Mutations in a minibinder designed against a Rieske protein

The target was the Rieske (2Fe-2S) protein from Planctomycetota.

Target sequence: MAAVNLIEATAVPTGQAAEVVANGRIFAVFNVDGQFRVIDGICPHAGGPLGKGMLRGNIVTCPWHGWQFNVESGHHCLNQRLCQKTYDSRVENNQVVIDLE

Starting binder sequence: GGKIMSEKEIKKFLKEADKFIKDFKKYDAAGGEDKKLFKKYTKEHDKLSKTAVVILFNKKNMKAVDKLGADKRFAAVHKELNLAALVIFEKQ

A model of the two together, with the target as the first chain:
Amino acid sequence: MAAVNLIEATAVPTGQAAEVVANGRIFAVFNVDGQFRVIDGICPHAGGPLGKGMLRGNIVTCPWHGWQFNVESGHHCLNQRLCQKTYDSRVENNQVVIDLE
Amino acid sequence: GGKIMSEKEIKKFLKEADKFIKDFKKYDAAGGEDKKLFKKYTKEHDKLSKTAVVILFNKKNMKAVDKLGADKRFAAVHKELNLAALVIFEKQ
Repeated sequence: MAAVNLIEATAVPTGQAAEVVANGRIFAVFNVDGQFRVIDGICPHAGGPLGKGMLRGNIVTCPWHGWQFNVESGHHCLNQRLCQKTYDSRVENNQVVIDLE
Repeated sequence: GGKIMSEKEIKKFLKEADKFIKDFKKYDAAGGEDKKLFKKYTKEHDKLSKTAVVILFNKKNMKAVDKLGADKRFAAVHKELNLAALVIFEKQ
């Protein structure tokens, strides 16, 4: 497991989303009332950027075709069998940090 | 996108979406095996879903939906387009 700095915490205000490229991968970072949620950033429908989506509470809407995911659980809101991988995050030195294998 | 749509364009979208949802549900209920129709519905779905996002992602468009008294109708259309997307996705 290696710690990866994704983005400055202050760059993602509450209620906002960000797309982050790190270690050749795309992540979506969300600030839900001061809690940073991190999921795989590529929508499984057609590859749309979830980090550029609209965040309302815990629900992100993909900007391409409007699929919706819970950012805490990773589940598609209408099909629990579709699930984006989630990553436990922490804030260290104003950085949103995750551990990658 | 950031495109602003007129109330007339939003009404047209809602009519087109309602027709697609009805037709696609009928197609799916009949087994969903006609490949020419699948290609047609996939293309229609792509266009309608992109338009739904253009409406949803712009506050001026959503204010126009509200002015039309169509908030619940638009929410239902968005949900139905997402359900159709799941059917299309599983058939690919």

Every structure and outcome described here was predicted by computer, and nothing was measured in a laboratory.

In the first step, the starting binder served as the template and received Ser49Glu in helix 2. Predicted affinity was far lower. Both serine and glutamate lay against the target's His65, but with the longer, charged side chain in place, binder Leu56 lost its contact with target Thr61. This suggested that, in this sequence, glutamate disturbed the seating of the helix.

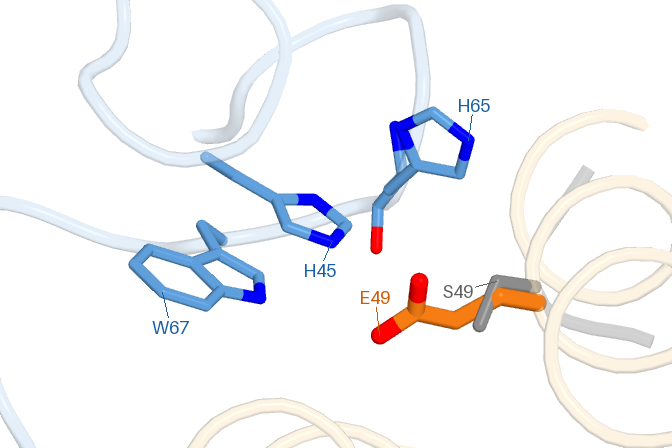
Ser49Glu beside target His45, His65 and Trp67, with the old side chain in gray, the new one in orange and the target's residues in blue. The close-ups each come from a single predicted structure, whose polar contacts are dashed; the text counts only contacts that most of the models share.

The second step combined Asp46Pro in helix 2 with His78Asn in helix 4, and the design ranked far below the template. Binder Asp46 had formed a hydrogen bond to target His65, which proline only grazed. Binder His78 had bonded to the backbone of target Gly66 and rested against Gln68, whereas the shorter asparagine kept no stable contact. Either loss could have been responsible, as could proline's tendency to disrupt a helix.

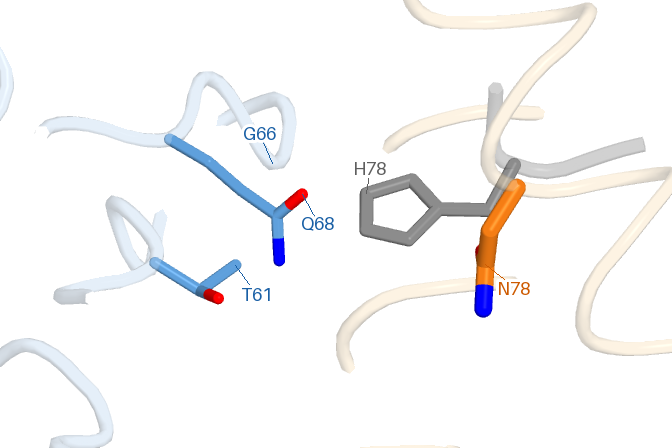
His78Asn with target Thr61, Gly66 and Gln68.

Ser49Ile was then paired with Phe89Tyr in helix 4. The predicted effect was strongly negative. Isoleucine touched target His65 as serine had, and tyrosine met target His45 and Trp67 as phenylalanine had, so the contacts did not explain the result. The branched side chain or the added ring hydroxyl may have fitted poorly, but their effects could not be separated.

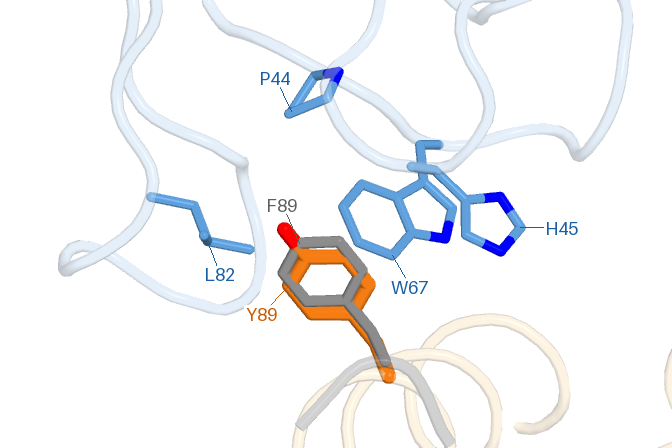
Phe89Tyr with target Pro44, His45, Trp67 and Leu82.

With Phe57Trp in helix 2 and Lys79Phe in helix 4, the design was predicted to bind much more weakly. Tryptophan covered the same target patch as phenylalanine, made of Gly53, Met54, Thr61 and Pro63, and position 79 stayed against target Leu78. The losses appeared elsewhere: binder Leu56, His78 and Asn82 parted from target Thr61, Gln68 and Trp67, respectively. One or both of the bulkier residues may have kept their own contacts by displacing those of their neighbors.

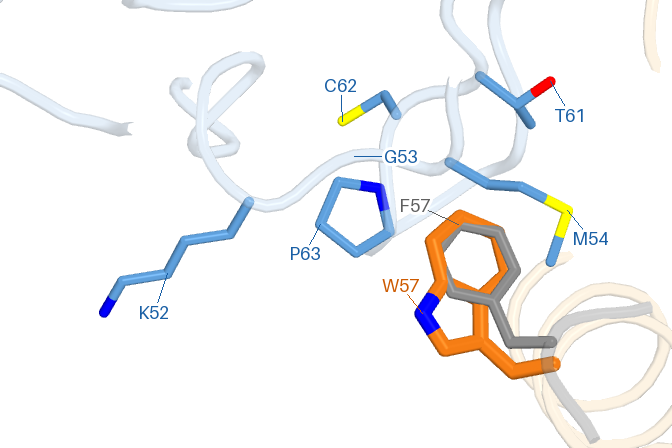
Phe57Trp with target Gly53, Met54, Thr61 and Pro63.

The next step made Ser49Leu alone, and it ranked far lower than the template. Where serine had sat against target His65, no contacts could be assigned to leucine, because the binder could not be placed reliably on the target. A bulky hydrocarbon side chain was probably a poor match for the space beside that polar ring, a reading also consistent with the earlier isoleucine variant.

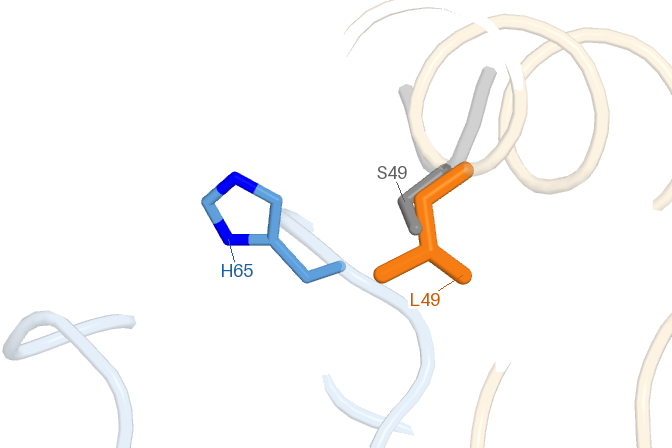
Ser49Leu with target His65.

Ala85Ser, in helix 4, gave a higher predicted affinity. Alanine had simply rested against target Trp67, while serine kept that contact and added a hydrogen bond to the same residue. Tryptophan is mostly hydrophobic, but its ring NH can donate a hydrogen bond, and a serine hydroxyl offers a partner with little extra volume. The new bond was the likely source of the gain, and this design became the template.

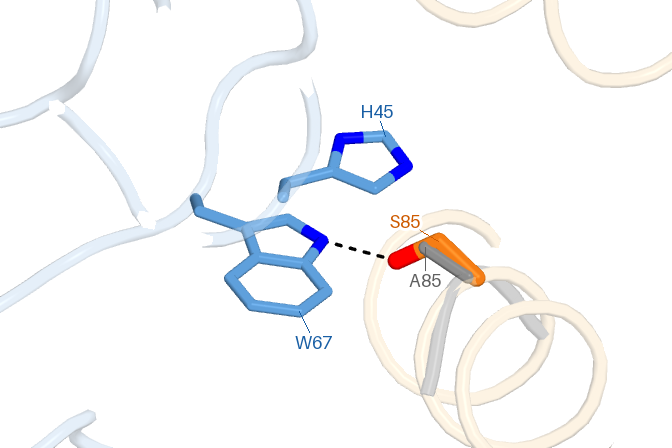
Ala85Ser with target His45 and Trp67.

At the same position, Ser85Met was predicted to bind far more weakly than the new template. Methionine reached more of the target, touching His45 and His65 as well as Trp67, but it gave up the hydrogen bond. Taken together, alanine, serine and methionine suggested that this site rewarded a small polar group more than a broad hydrophobic contact.

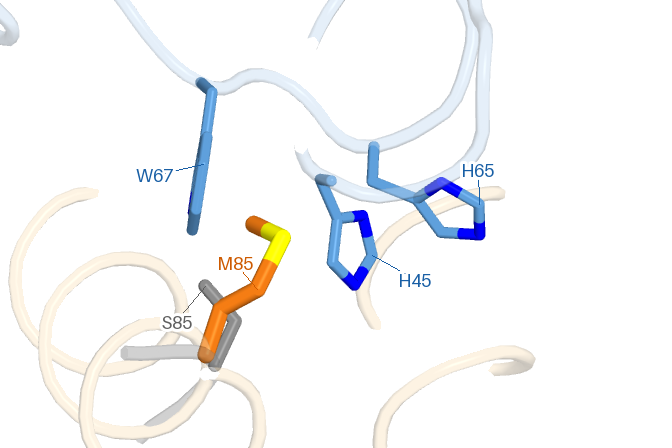
Ser85Met with target His45, His65 and Trp67.

Leu56Ala shortened a side chain in helix 2, and the predicted effect was negative. In this template the leucine only brushed target Met54 and Thr61. Alanine retained a marginal contact with Met54, and binder Asn82 picked up a contact with target Leu78. These small changes did not clearly account for the outcome, although leucine may have helped to cover the edge of the interface. It was retained.

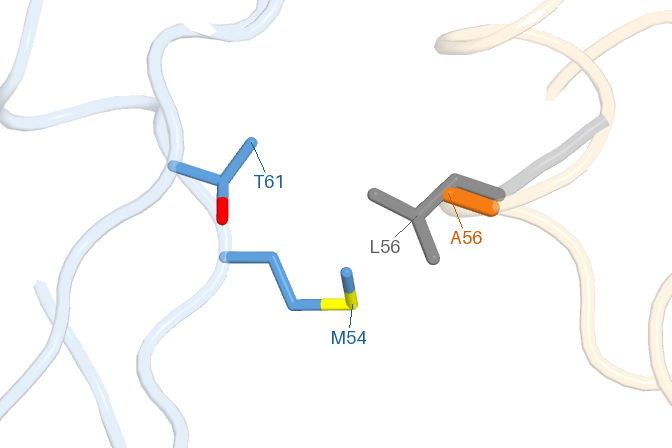
Leu56Ala with target Met54 and Thr61.

The following step introduced His45Asn, at the binder's own position 45 in helix 2, together with Ser49Glu. The design ranked higher and became the template. Neither histidine nor asparagine at binder position 45 made a lasting contact with the target, and glutamate lay against target His65 as serine had. The differences arose in helix 4. Binder Asn82 moved its hydrogen bond from the backbone of target Gly66 to that of His65, binder Phe89 gained a contact with target Leu82, and binder Glu90 formed a hydrogen bond to target Asn79.

Ser49Glu alone had ranked far lower in the starting binder, so its effect apparently depended on its surroundings. The binder's Asn45, about one helical turn away, may have helped to accommodate the glutamate, but Ser85 was now present too. Neither mutation of the pair could be credited separately.

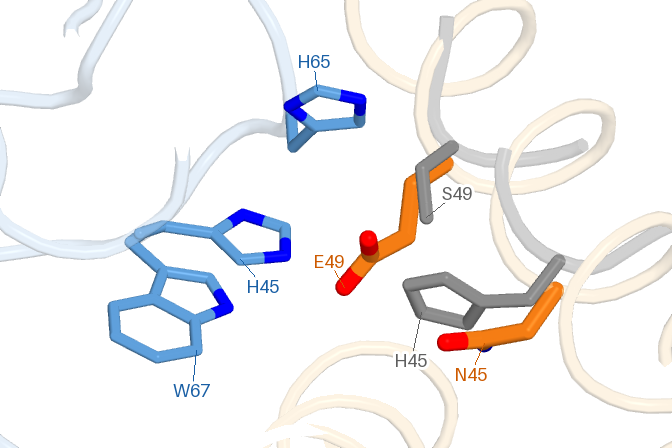
The binder mutations Ser49Glu and His45Asn with target His45, His65 and Trp67.

Glu49Asp and Phe89Gln were next made together, and predicted affinity was lower. Aspartate remained against target His65. Binder Phe89 had spanned target Pro44, His45, Trp67 and Leu82, whereas glutamine bonded to the Pro44 backbone and touched His45 but left the other two. The bond from binder Glu90 to target Asn79 also disappeared. One polar bond may have been a poor exchange for the ring's hydrophobic coverage, though the shorter acid at position 49 could have contributed.

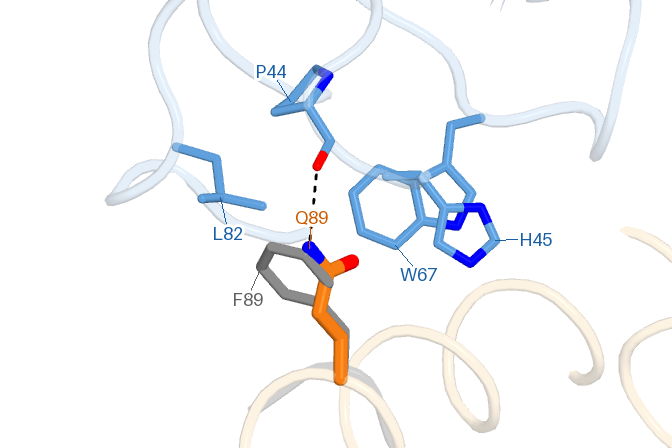
Phe89Gln with target Pro44, His45, Trp67 and Leu82.

A design carrying Lys50Arg and Phe89Trp ranked about level with the template. Arginine kept lysine's contact with target His65 and added a hydrogen bond to it. Tryptophan bonded to the backbone of target Pro44 while still lying against His45, Trp67 and Leu82. The larger ring seemed to be tolerated in this pairing, but the two extra bonds brought no evident benefit, perhaps because polar groups must give up water to form them. Neither mutation was kept.

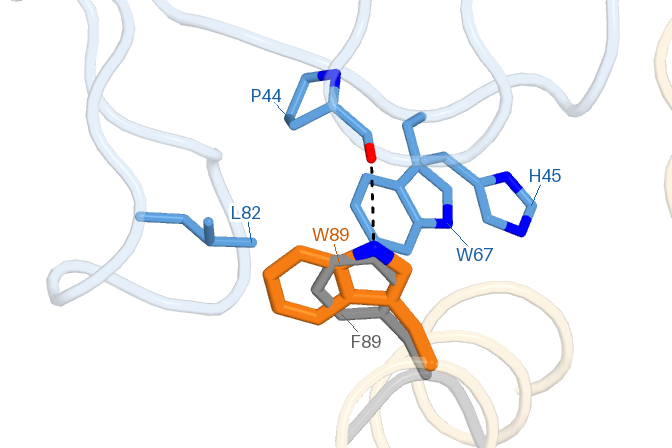
Phe89Trp with target Pro44, His45, Trp67 and Leu82.

Asn82Ser, in helix 4, left predicted affinity essentially unchanged. Asparagine had bonded to the backbone of target His65 and leaned on Trp67, while serine only skimmed target Gly66, Trp67 and Leu78. The asparagine's contacts therefore appeared to contribute little on balance, despite their central location. The template stayed as it was.

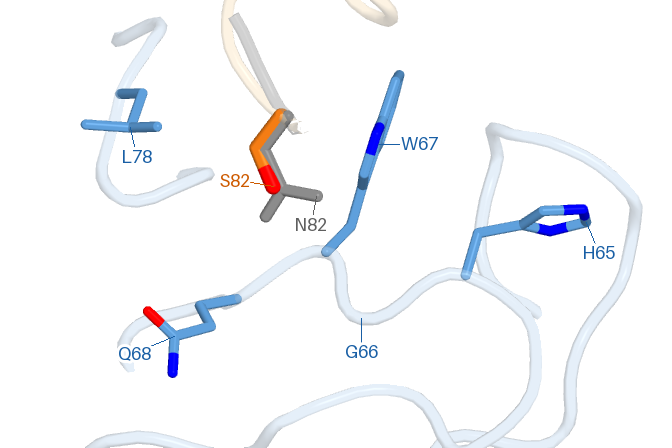
Asn82Ser with target His65, Gly66, Trp67 and Leu78.

When Phe57Leu was combined with Asn82Trp, the design ranked far lower. The predicted complex was too uncertain for the new contacts to be read. Leucine removed the aromatic ring that had covered target Gly53, Met54, Thr61 and Pro63, and tryptophan put a very large side chain where asparagine had approached the target's backbone. Lost coverage and crowding were both plausible causes.

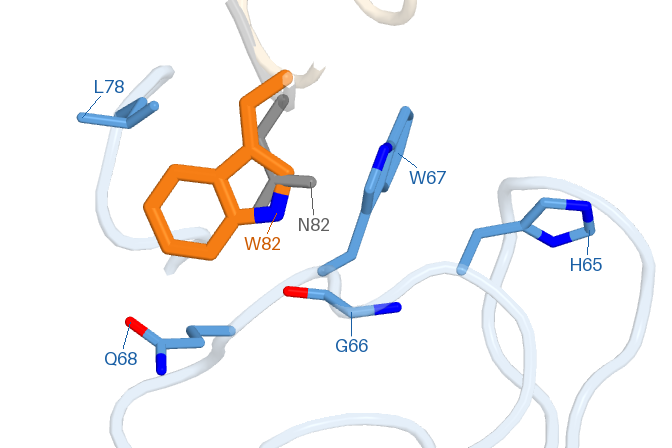
Asn82Trp with target His65, Gly66, Trp67 and Leu78.

Glu49Arg reversed a charge in helix 2, with a large negative predicted effect. Arginine stayed against target His65, as glutamate had, and added hydrogen bonds to that residue's backbone and to target His45. Meanwhile, binder Asn82 switched its bond back to the backbone of target Gly66, binder Ser85 no longer nestled against target Trp67, and binder Phe89 lost target Pro44. The long, positive side chain seemed to make its own bonds at the expense of the fit of helix 4.

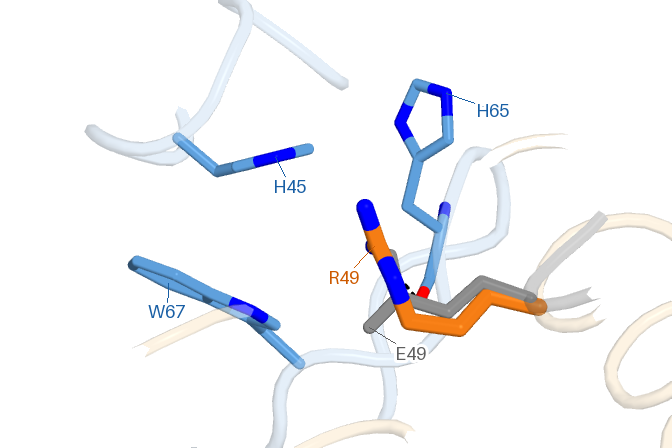
Glu49Arg with target His45, His65 and Trp67.

Another step joined Asp46Gln to Lys79Phe, and the design was predicted to bind much more weakly. Glutamine scarcely reached target His65, to which aspartate had been hydrogen bonded, while phenylalanine lay on target Leu78 just as lysine had. The missing bond offered one explanation and recalled the proline variant. However, Lys79Phe had now appeared in two designs that ranked far lower, so it could also have been at fault.

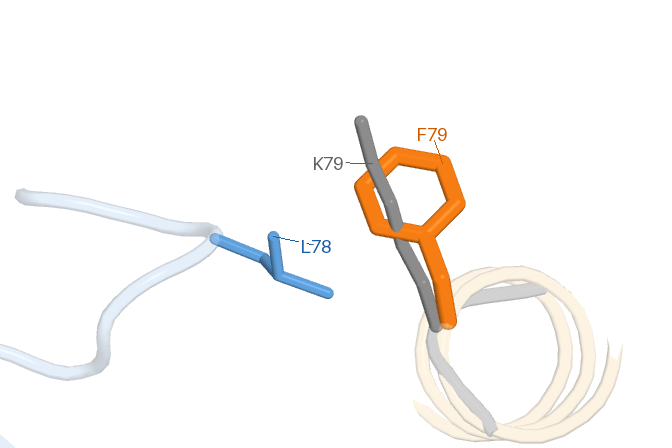
Lys79Phe with target Leu78.

Asp46Glu and Glu90Asp lengthened one acidic side chain and shortened another. The predicted effect was roughly neutral. Glutamate at position 46 preserved the hydrogen bond to target His65 and also rested against it, and binder Leu56 gained a contact with target Met54. Aspartate at position 90 lost the bond to target Asn79 and made only a glancing contact. The mutations may each have mattered little or may have offset one another, and neither was carried forward.

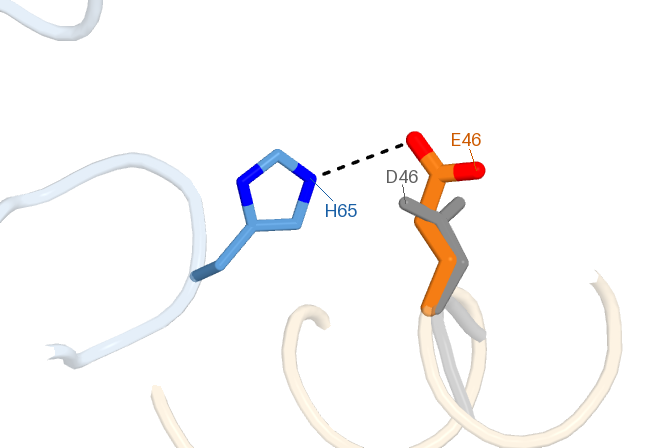
Asp46Glu with target His65.

With Leu86Trp in helix 4, predicted affinity was much lower. Leucine had fitted among target Trp67, His76, Leu78 and Asn79, of which tryptophan retained only Trp67 and Asn79. Binder Phe89 also lost target Leu82, and binder Glu90 lost its bond to target Asn79. The rigid double ring was probably too large for the site and pushed the next turn of the helix out of position.

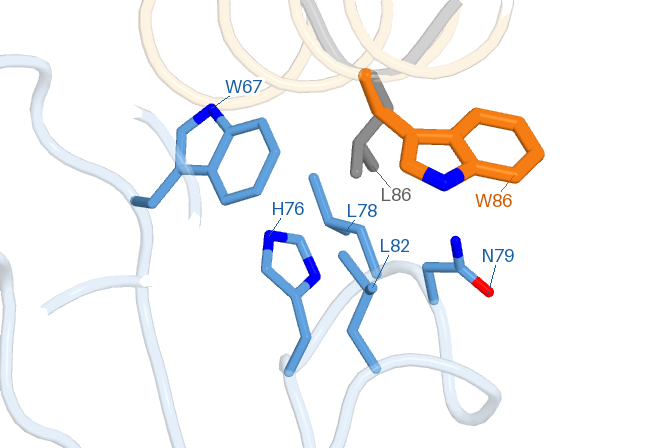
Leu86Trp with target Trp67, His76, Leu78, Asn79 and Leu82.

The best design overall was the template carrying His45Asn, Ser49Glu and Ala85Ser. It ranked far higher than the starting binder, and its interface was predicted with confidence.

Final binder sequence: GGKIMSEKEIKKFLKEADKFIKDFKKYDAAGGEDKKLFKKYTKENDKLEKTAVVILFNKKNMKAVDKLGADKRFAAVHKELNLASLVIFEKQ

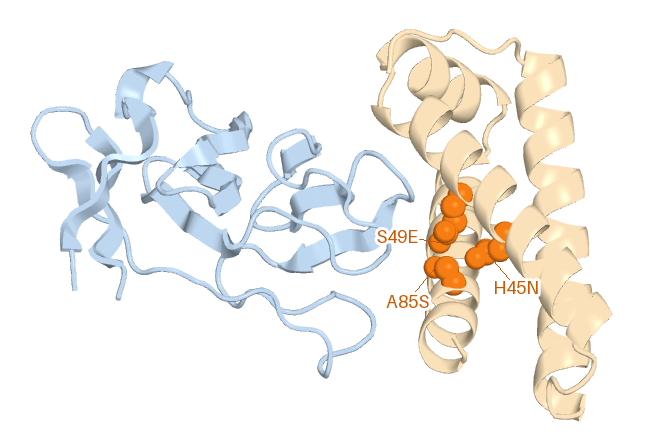
The whole final complex, with the target in pale blue, the binder in pale orange and the side chains changed by His45Asn, Ser49Glu and Ala85Ser as orange spheres.

The predictions favored a binder that laid helix 2 against target His65 and helix 4 against target Trp67. On helix 2, they favored an acid at position 46 able to bond to target His65, with Leu56 and Phe57 covering the patch around target Thr61, although positions 46 and 57 were only ever changed alongside others. Binder Lys50 and Val53 completed the contact with target His65. Glutamate at position 49 was favored only in the company of binder Asn45 and Ser85.

On helix 4, the predictions favored a small hydrogen-bonding serine at position 85 and a medium-sized hydrophobic leucine at 86. Evidence from paired mutations also pointed to histidine at 78 and to phenylalanine or tryptophan at 89, while position 82 accepted either asparagine or serine. The clearest things to avoid were leucine or arginine at 49, alanine at 56, methionine at 85 and tryptophan at 86, with phenylalanine at 79 also suspect. No gain came from bulk alone, and extra hydrogen bonds did not guarantee one: the favored side chains were those that fitted their own sites while leaving both helices seated on the target.